The target is UPF0235 protein GX803_08770, from Bacteria.

Target sequence: MPYLTPTSAGVILNLHIVPRATKNLIQGLHGDALKIRLNAPPVEGAANTALIQFLAKTLDLPRARLQLLAGQTSRAKKVLVLGVKAADIRPVLSPPQ

Starting minibinder sequence: SLEKLAEILLMFFEASPKAAEYISRFEELRESGKSEEESFREVLKTMEPEDFDRLKRVLERVDPSLFKKHEKQLSLKMRFVEAFYEYAVLNQ

Backbone model:
């Protein structure tokens, strides 16, 4: 899984964000990144909030366990998921087909 | 590396129960249009001395070059950590 980087703090997600979608969903791969479509405008705060909400729901974790590390204003984002192993989240974050 | 940044952020949260509050306040101020310097200074004014000391200890042995490579990519959370590092450790 090229988009999952295990660390001592948890797992870093390497993401490519596509805003202005009709639904929030994991769409596939964009290079080594997981491509996520977000129903959010391309405004940095709204997109980041929508991303964290979507990931928290998808992983069934509190939002506080998800921390944006990089990509504040970029479609390429790095999100830390605190206190998990890659094996725990790999099945949930697998892209379709 | 991003792995080291992740470790530091975790250590920051563990060092003080208010660390998340300080970072969130910084984020709010930045979103309201204040500069990074203004936002950091406002948060610093409200910071308890014990929290300052605890957070400083997390950062005392960090290599200064850690933030440089990722500077323009850093999240607001990591930019607060960098600003604190510069203030509390580098500018002593």

All structures and binding effects described here are computed predictions, not laboratory measurements.

## Variant 1

What does M78I, a replacement in the binder's sixth helix, do to the starting design?

Result: Predicted affinity is much lower, so the starting design remains the baseline, the best design so far. Both methionine and isoleucine rest against target Leu69, and the contacts alone do not explain the loss.

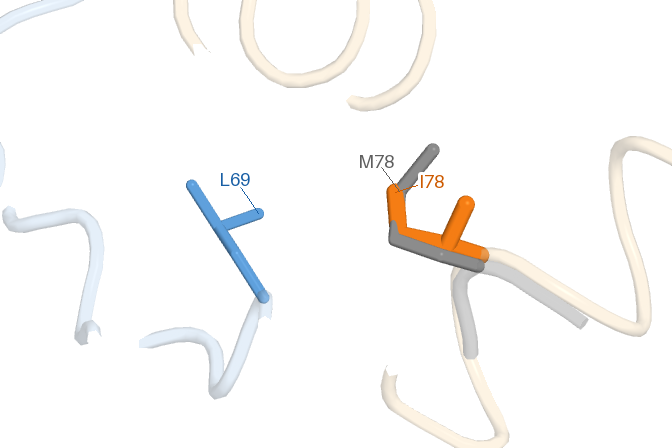
M78I beside target Leu69, with the old side chain in gray, the new one in orange and target residues in blue. Only one of the repeated predictions is pictured each time, with dashes for its possible hydrogen bonds; the description keeps to bonds found in a majority of the models.

## Variant 2

How does L2K, which puts a positive charge near the start of the binder's first helix, affect binding?

Result: Computed binding goes down sharply. Binder Leu2 lies against target Lys78, whereas the variant cannot be placed reliably on the target. Repulsion between the lysines and the loss of a nonpolar side chain are plausible causes.

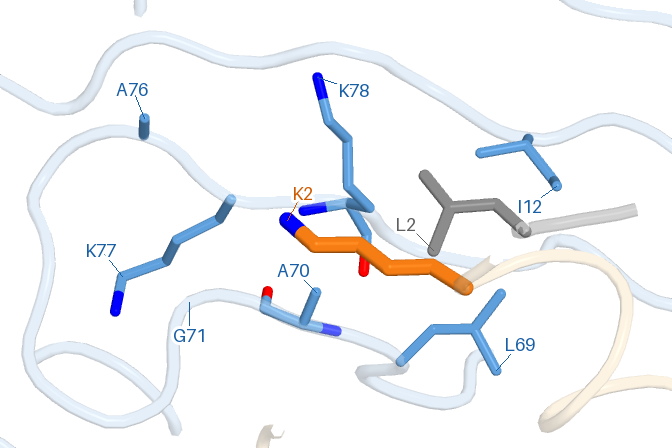
L2K overlaid on the baseline pose, near target Ile12, Leu69 and Lys78.

## Variant 3

What happens when L10A shortens a side chain in the binder's first helix?

Result: The variant is expected to be a stronger binder, and L10A is carried forward in the new baseline. Leu10 sits against target Ala9 and Leu82, which alanine only grazes. Reduced contact does not itself explain the gain, but a smaller residue may let the helix settle more comfortably.

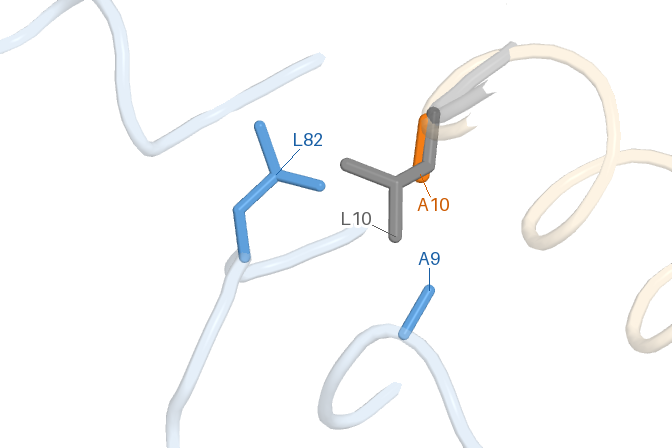
L10A beside target Ala9 and Leu82.

## Variant 4

How does the design respond to an aromatic ring in its sixth helix, through M78Y?

Result: The replacement is predicted to be strongly deleterious. Met78 touches target Leu69, but with tyrosine no dependable binding arrangement emerges. Since isoleucine also fares poorly, this spot may need methionine's flexible, unbranched shape.

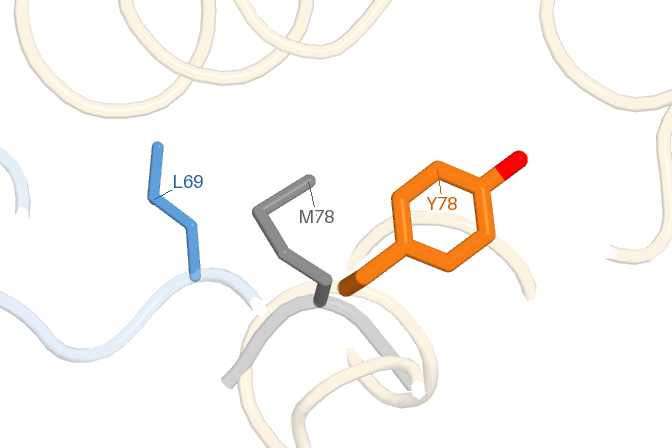
M78Y beside target Leu69.

## Variant 5

What is the effect of L76P, at the start of the binder's sixth helix?

Result: Predicted affinity is far lower. Leu76 leans on target Gln72 and hydrogen-bonds to it through the binder backbone, while the variant's position on the target is uncertain. Proline lacks both a backbone NH and leucine's reach, and either difference could matter.

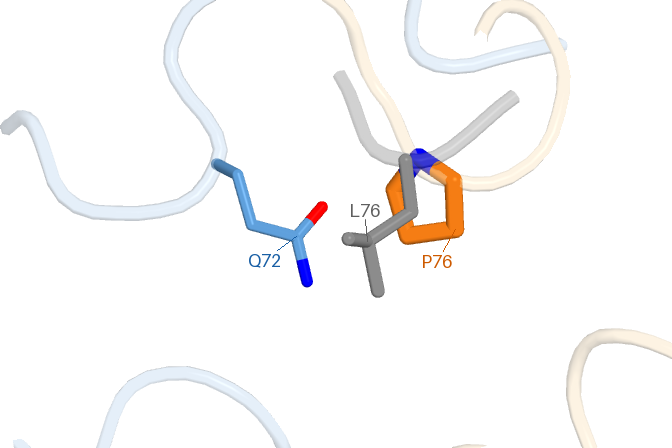
L76P beside target Gln72.

## Variant 6

How does S75F, in the loop between the binder's fifth and sixth helices, fare?

Result: This is expected to be a much weaker binder. Ser75 nestles against target Leu68 and Leu69 and hydrogen-bonds to their backbone, while its own backbone also bonds to that of Leu69. Phenylalanine yields no reliable complex, probably because it is bulky and lacks serine's hydroxyl.

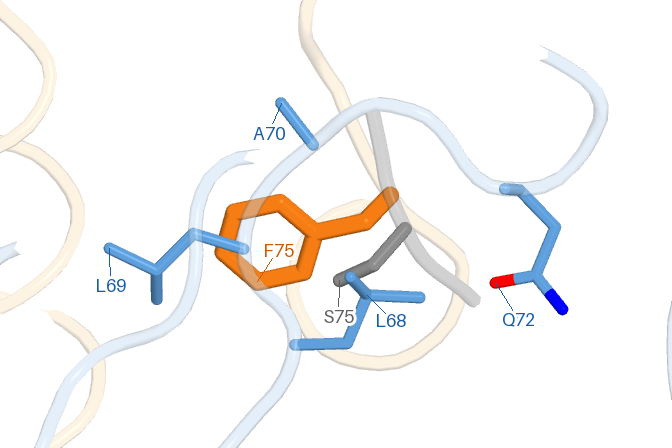
S75F overlaid on the baseline pose, near target Leu68, Leu69, Ala70 and Gln72.

## Variant 7

What follows when L76G removes a side chain from the binder's sixth helix?

Result: Computed binding goes down steeply. Leu76 has packing and a backbone hydrogen bond with target Gln72, but the glycine variant has no well-defined placement. Glycine keeps the NH that proline lacks, so the shared loss suggests that leucine's side chain matters, for packing or for helix stability.

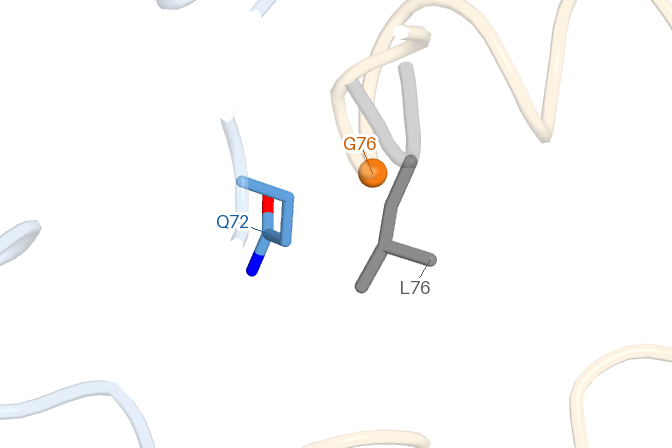
L76G beside target Gln72.

## Variant 8

Does A10T, a small polar replacement in the binder's first helix, help or hurt?

Result: It is predicted to be highly deleterious. Ala10 only brushes target Ala9 and Leu82, whereas threonine makes fuller contact with Ala9. Its branched side chain is less suited to a helix and may crowd this spot.

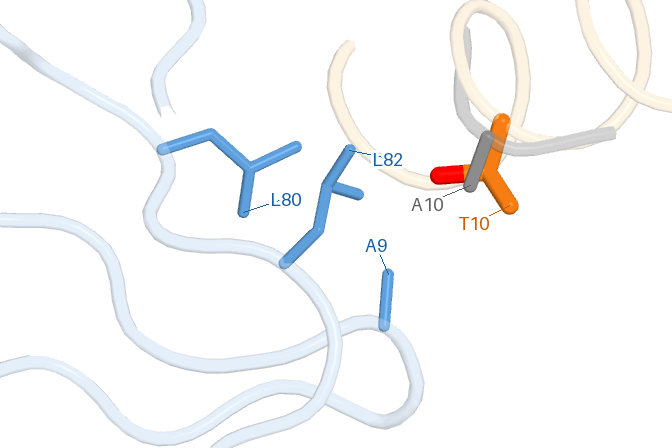
A10T beside target Ala9, Leu80 and Leu82.

## Variant 9

What does the added hydrophobic bulk of A6I do in the binder's first helix?

Result: Predicted affinity is much lower. Ala6 fits against target strand residues Ile12 and Leu80, and with isoleucine the bound arrangement becomes uncertain. The larger side chain probably holds the helix away from those strands.

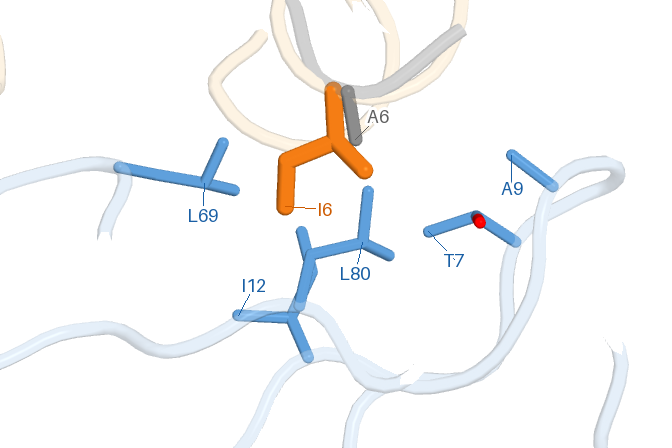
A6I overlaid on the baseline pose, near target Ile12, Leu69 and Leu80.

## Variant 10

How does Q73R, in the binder's fifth helix, compare with the baseline?

Result: It is expected to be a weaker binder. Arginine keeps the backbone-to-backbone hydrogen bond with target Gly71 but loses glutamine's hydrogen bond to target Thr73. That loss may outweigh the contacts binder Leu2 gains with target Ile12 and Leu69.

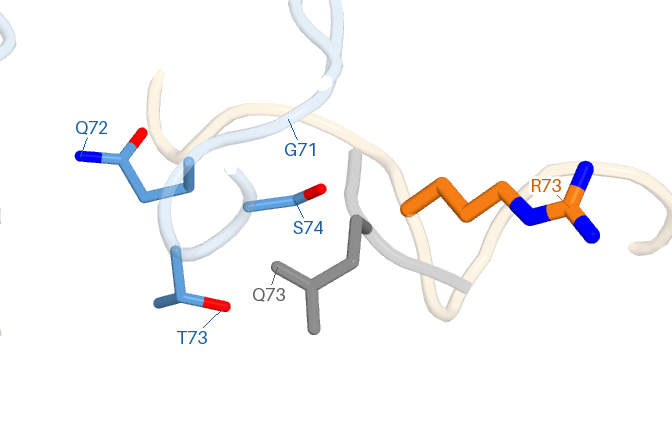
Q73R beside target Gly71, Gln72, Thr73 and Ser74.

## Variant 11

What happens when L74F places a ring in the loop after the binder's fifth helix?

Result: Computed binding goes down by a wide margin. Leucine and phenylalanine alike only skim target Leu69, Ala70 and Gln72, so the contacts leave the drop unexplained.

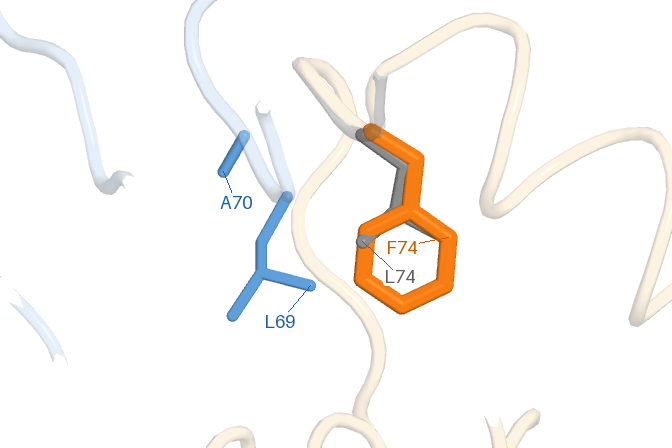
L74F beside target Leu69 and Ala70.

## Variant 12

How does the same binder loop take S75I, a branched, nonpolar replacement?

Result: Predicted affinity is far lower. The variant has no trustworthy bound structure. Isoleucine's side chain cannot reproduce serine's hydrogen bonds to the backbone of target Leu68 and Leu69, which suggests that these leucines call for a polar partner here despite their greasy side chains.

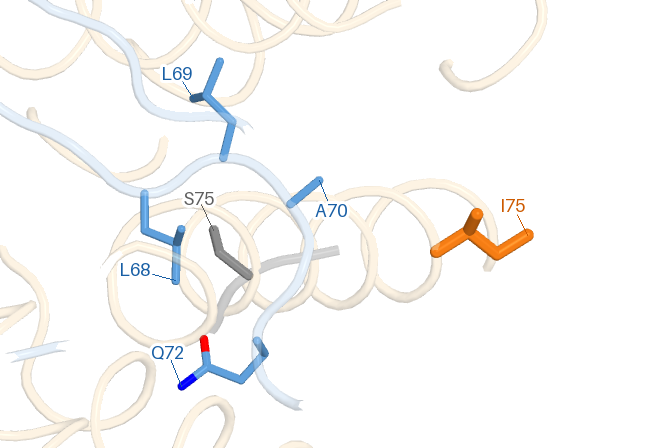
S75I overlaid on the baseline pose, near target Leu68, Leu69, Ala70 and Gln72.

## Variant 13

What about S75K, which gives that loop a long, charged side chain?

Result: The replacement is predicted to be severely deleterious. No convincing complex takes the place of serine's close fit with target Leu68 and Leu69. Lysine can donate hydrogen bonds, but is probably too long to offer them to the nearby target backbone.

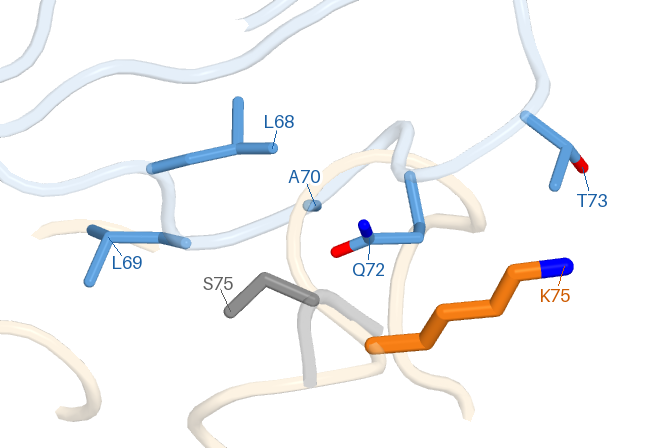
S75K overlaid on the baseline pose, near target Leu68, Leu69 and Gln72.

## Variant 14

What comes of L9S, which makes a site in the binder's first helix small and polar?

Result: The variant is expected to be a far weaker binder. Leu9's packing against target Gln67 gives way to a hydrogen bond, and binder Lys77 loses both its hydrogen bond and its packing with Gln67. Binder Leu2 gains contact with target Ile12, but the new interactions apparently do not repay the losses.

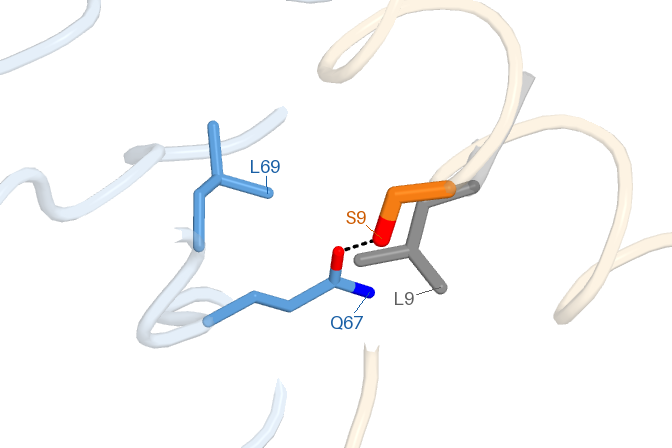
L9S beside target Gln67 and Leu69.

## Variant 15

How does removing a methyl group from the binder's first helix, through A6G, affect binding?

Result: Computed binding goes down sharply. Ala6 meets target Ile12 and Leu80, while the glycine variant cannot be positioned with confidence. Glycine may leave a gap and loosen the helix. Given the isoleucine result, alanine seems closely matched to the space.

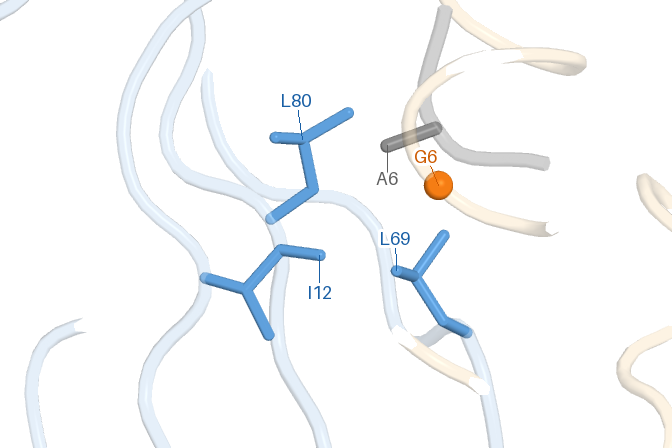
A6G overlaid on the baseline pose, near target Ile12, Leu69 and Leu80.

## Variant 16

What does L2E, a negative charge near the binder's N-terminus, do?

Result: Predicted affinity is much lower. Like leucine, glutamate lies against target Lys78, and it adds a salt bridge to that residue. With both lysine and glutamate faring poorly, nonpolar surface appears to count for more here than charge pairing.

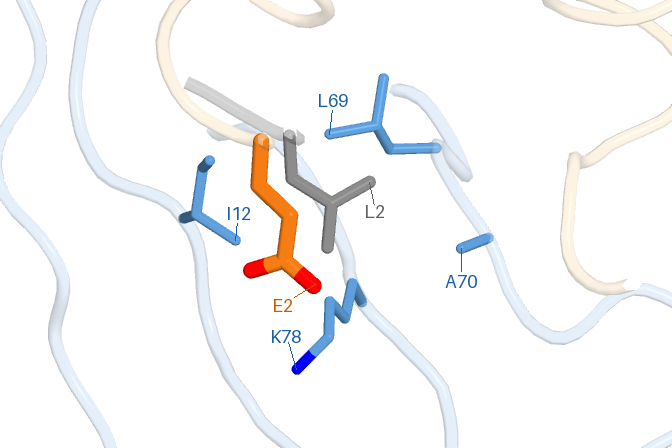
L2E beside target Ile12, Leu69, Ala70 and Lys78.

## Variant 17

How does L74V, which shortens a side chain in the loop after the binder's fifth helix, fare?

Result: It is predicted to be strongly deleterious. Valine has the same glancing contact as leucine with target Leu69, Ala70 and Gln72, which offers no explanation. Since phenylalanine also does poorly, leucine may help shape the binder's own loop.

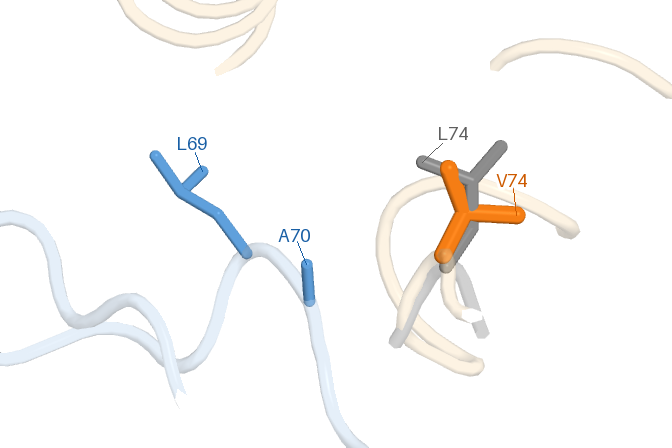
L74V beside target Leu69 and Ala70.

## Variant 18

What happens when A10R brings a long, positive side chain into the binder's first helix?

Result: Computed binding goes down greatly. Arginine presses against target Ala9 and Leu82, which alanine scarcely reaches. Leucine, threonine and arginine all make closer contact yet trail alanine, suggesting that a small side chain suits this site best.

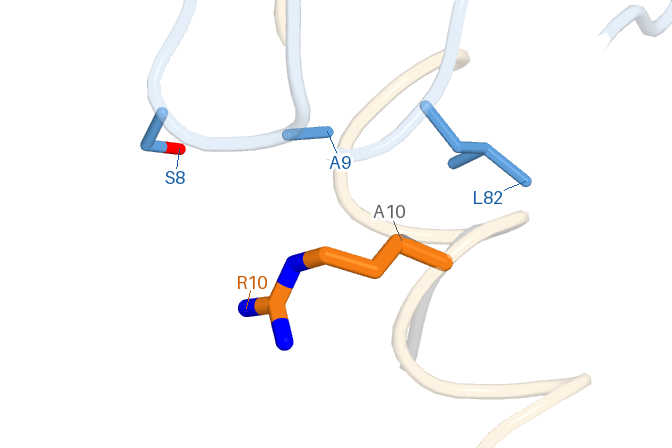
A10R beside target Ser8, Ala9 and Leu82.

## Variant 19

What is the effect of L2W, a large aromatic replacement in the binder's first helix?

Result: Predicted affinity is higher, and L2W joins L10A in the baseline. Tryptophan retains leucine's contact with target Lys78 and also reaches Leu69 and Ala70. Its broad ring probably covers more of this largely nonpolar patch without the cost of burying a charge.

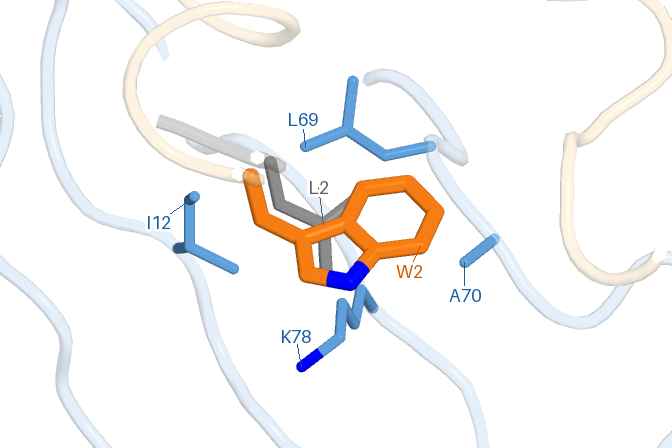
L2W beside target Ile12, Leu69, Ala70 and Lys78.

## The resulting design

The best design overall is L2W+L10A. It is expected to be a much stronger binder than the starting design, and its interface is modelled with confidence.

Final sequence: SWEKLAEILAMFFEASPKAAEYISRFEELRESGKSEEESFREVLKTMEPEDFDRLKRVLERVDPSLFKKHEKQLSLKMRFVEAFYEYAVLNQ

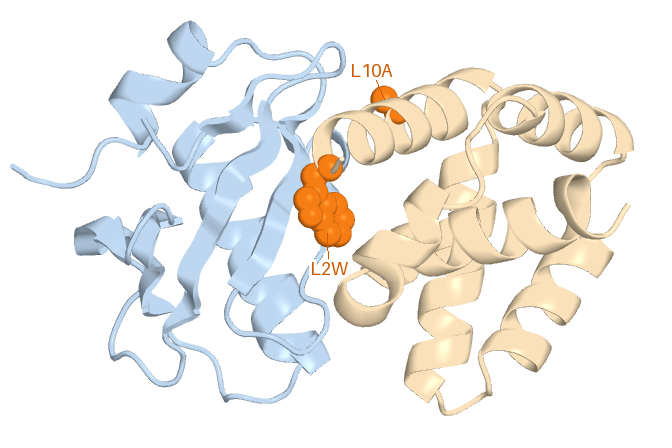
The whole final complex, with the target in pale blue, the binder in pale orange and the L2W+L10A side chains as orange spheres.

## What this target wants from a binder

In the binder's first helix, the predictions favor a large aromatic residue at position 2, against target Leu69, Ala70 and Lys78. They favor alanine at position 6, facing target Ile12 and Leu80, and at position 10, near target Ala9 and Leu82. Binder Leu9 supplies nonpolar packing against target Gln67, which binder Phe13 and Lys77 also contact. Binder Glu3 meets target Thr5 and Thr7, and binder Glu7 hydrogen-bonds to target Ser8, though no variant tests positions 3, 7, 13 or 77.

In the binder's other contact region, the predictions favor small, polar Ser75 for bonding to the backbone of target Leu68 and Leu69. Around it, they favor Gln73 beside target Gly71, Leu74 in the loop, Leu76 against target Gln72 and flexible Met78 against target Leu69.

They argue against charge at binder position 2, added bulk at 6, 10 or 75, glycine at 6 or 76, proline at 76, serine at 9 and arginine at 73. Even the hydrophobic alternatives tried at 74 and 78 are disfavored, and a new salt bridge or hydrogen bond does not raise predicted affinity where it costs the leucine at 2 or 9.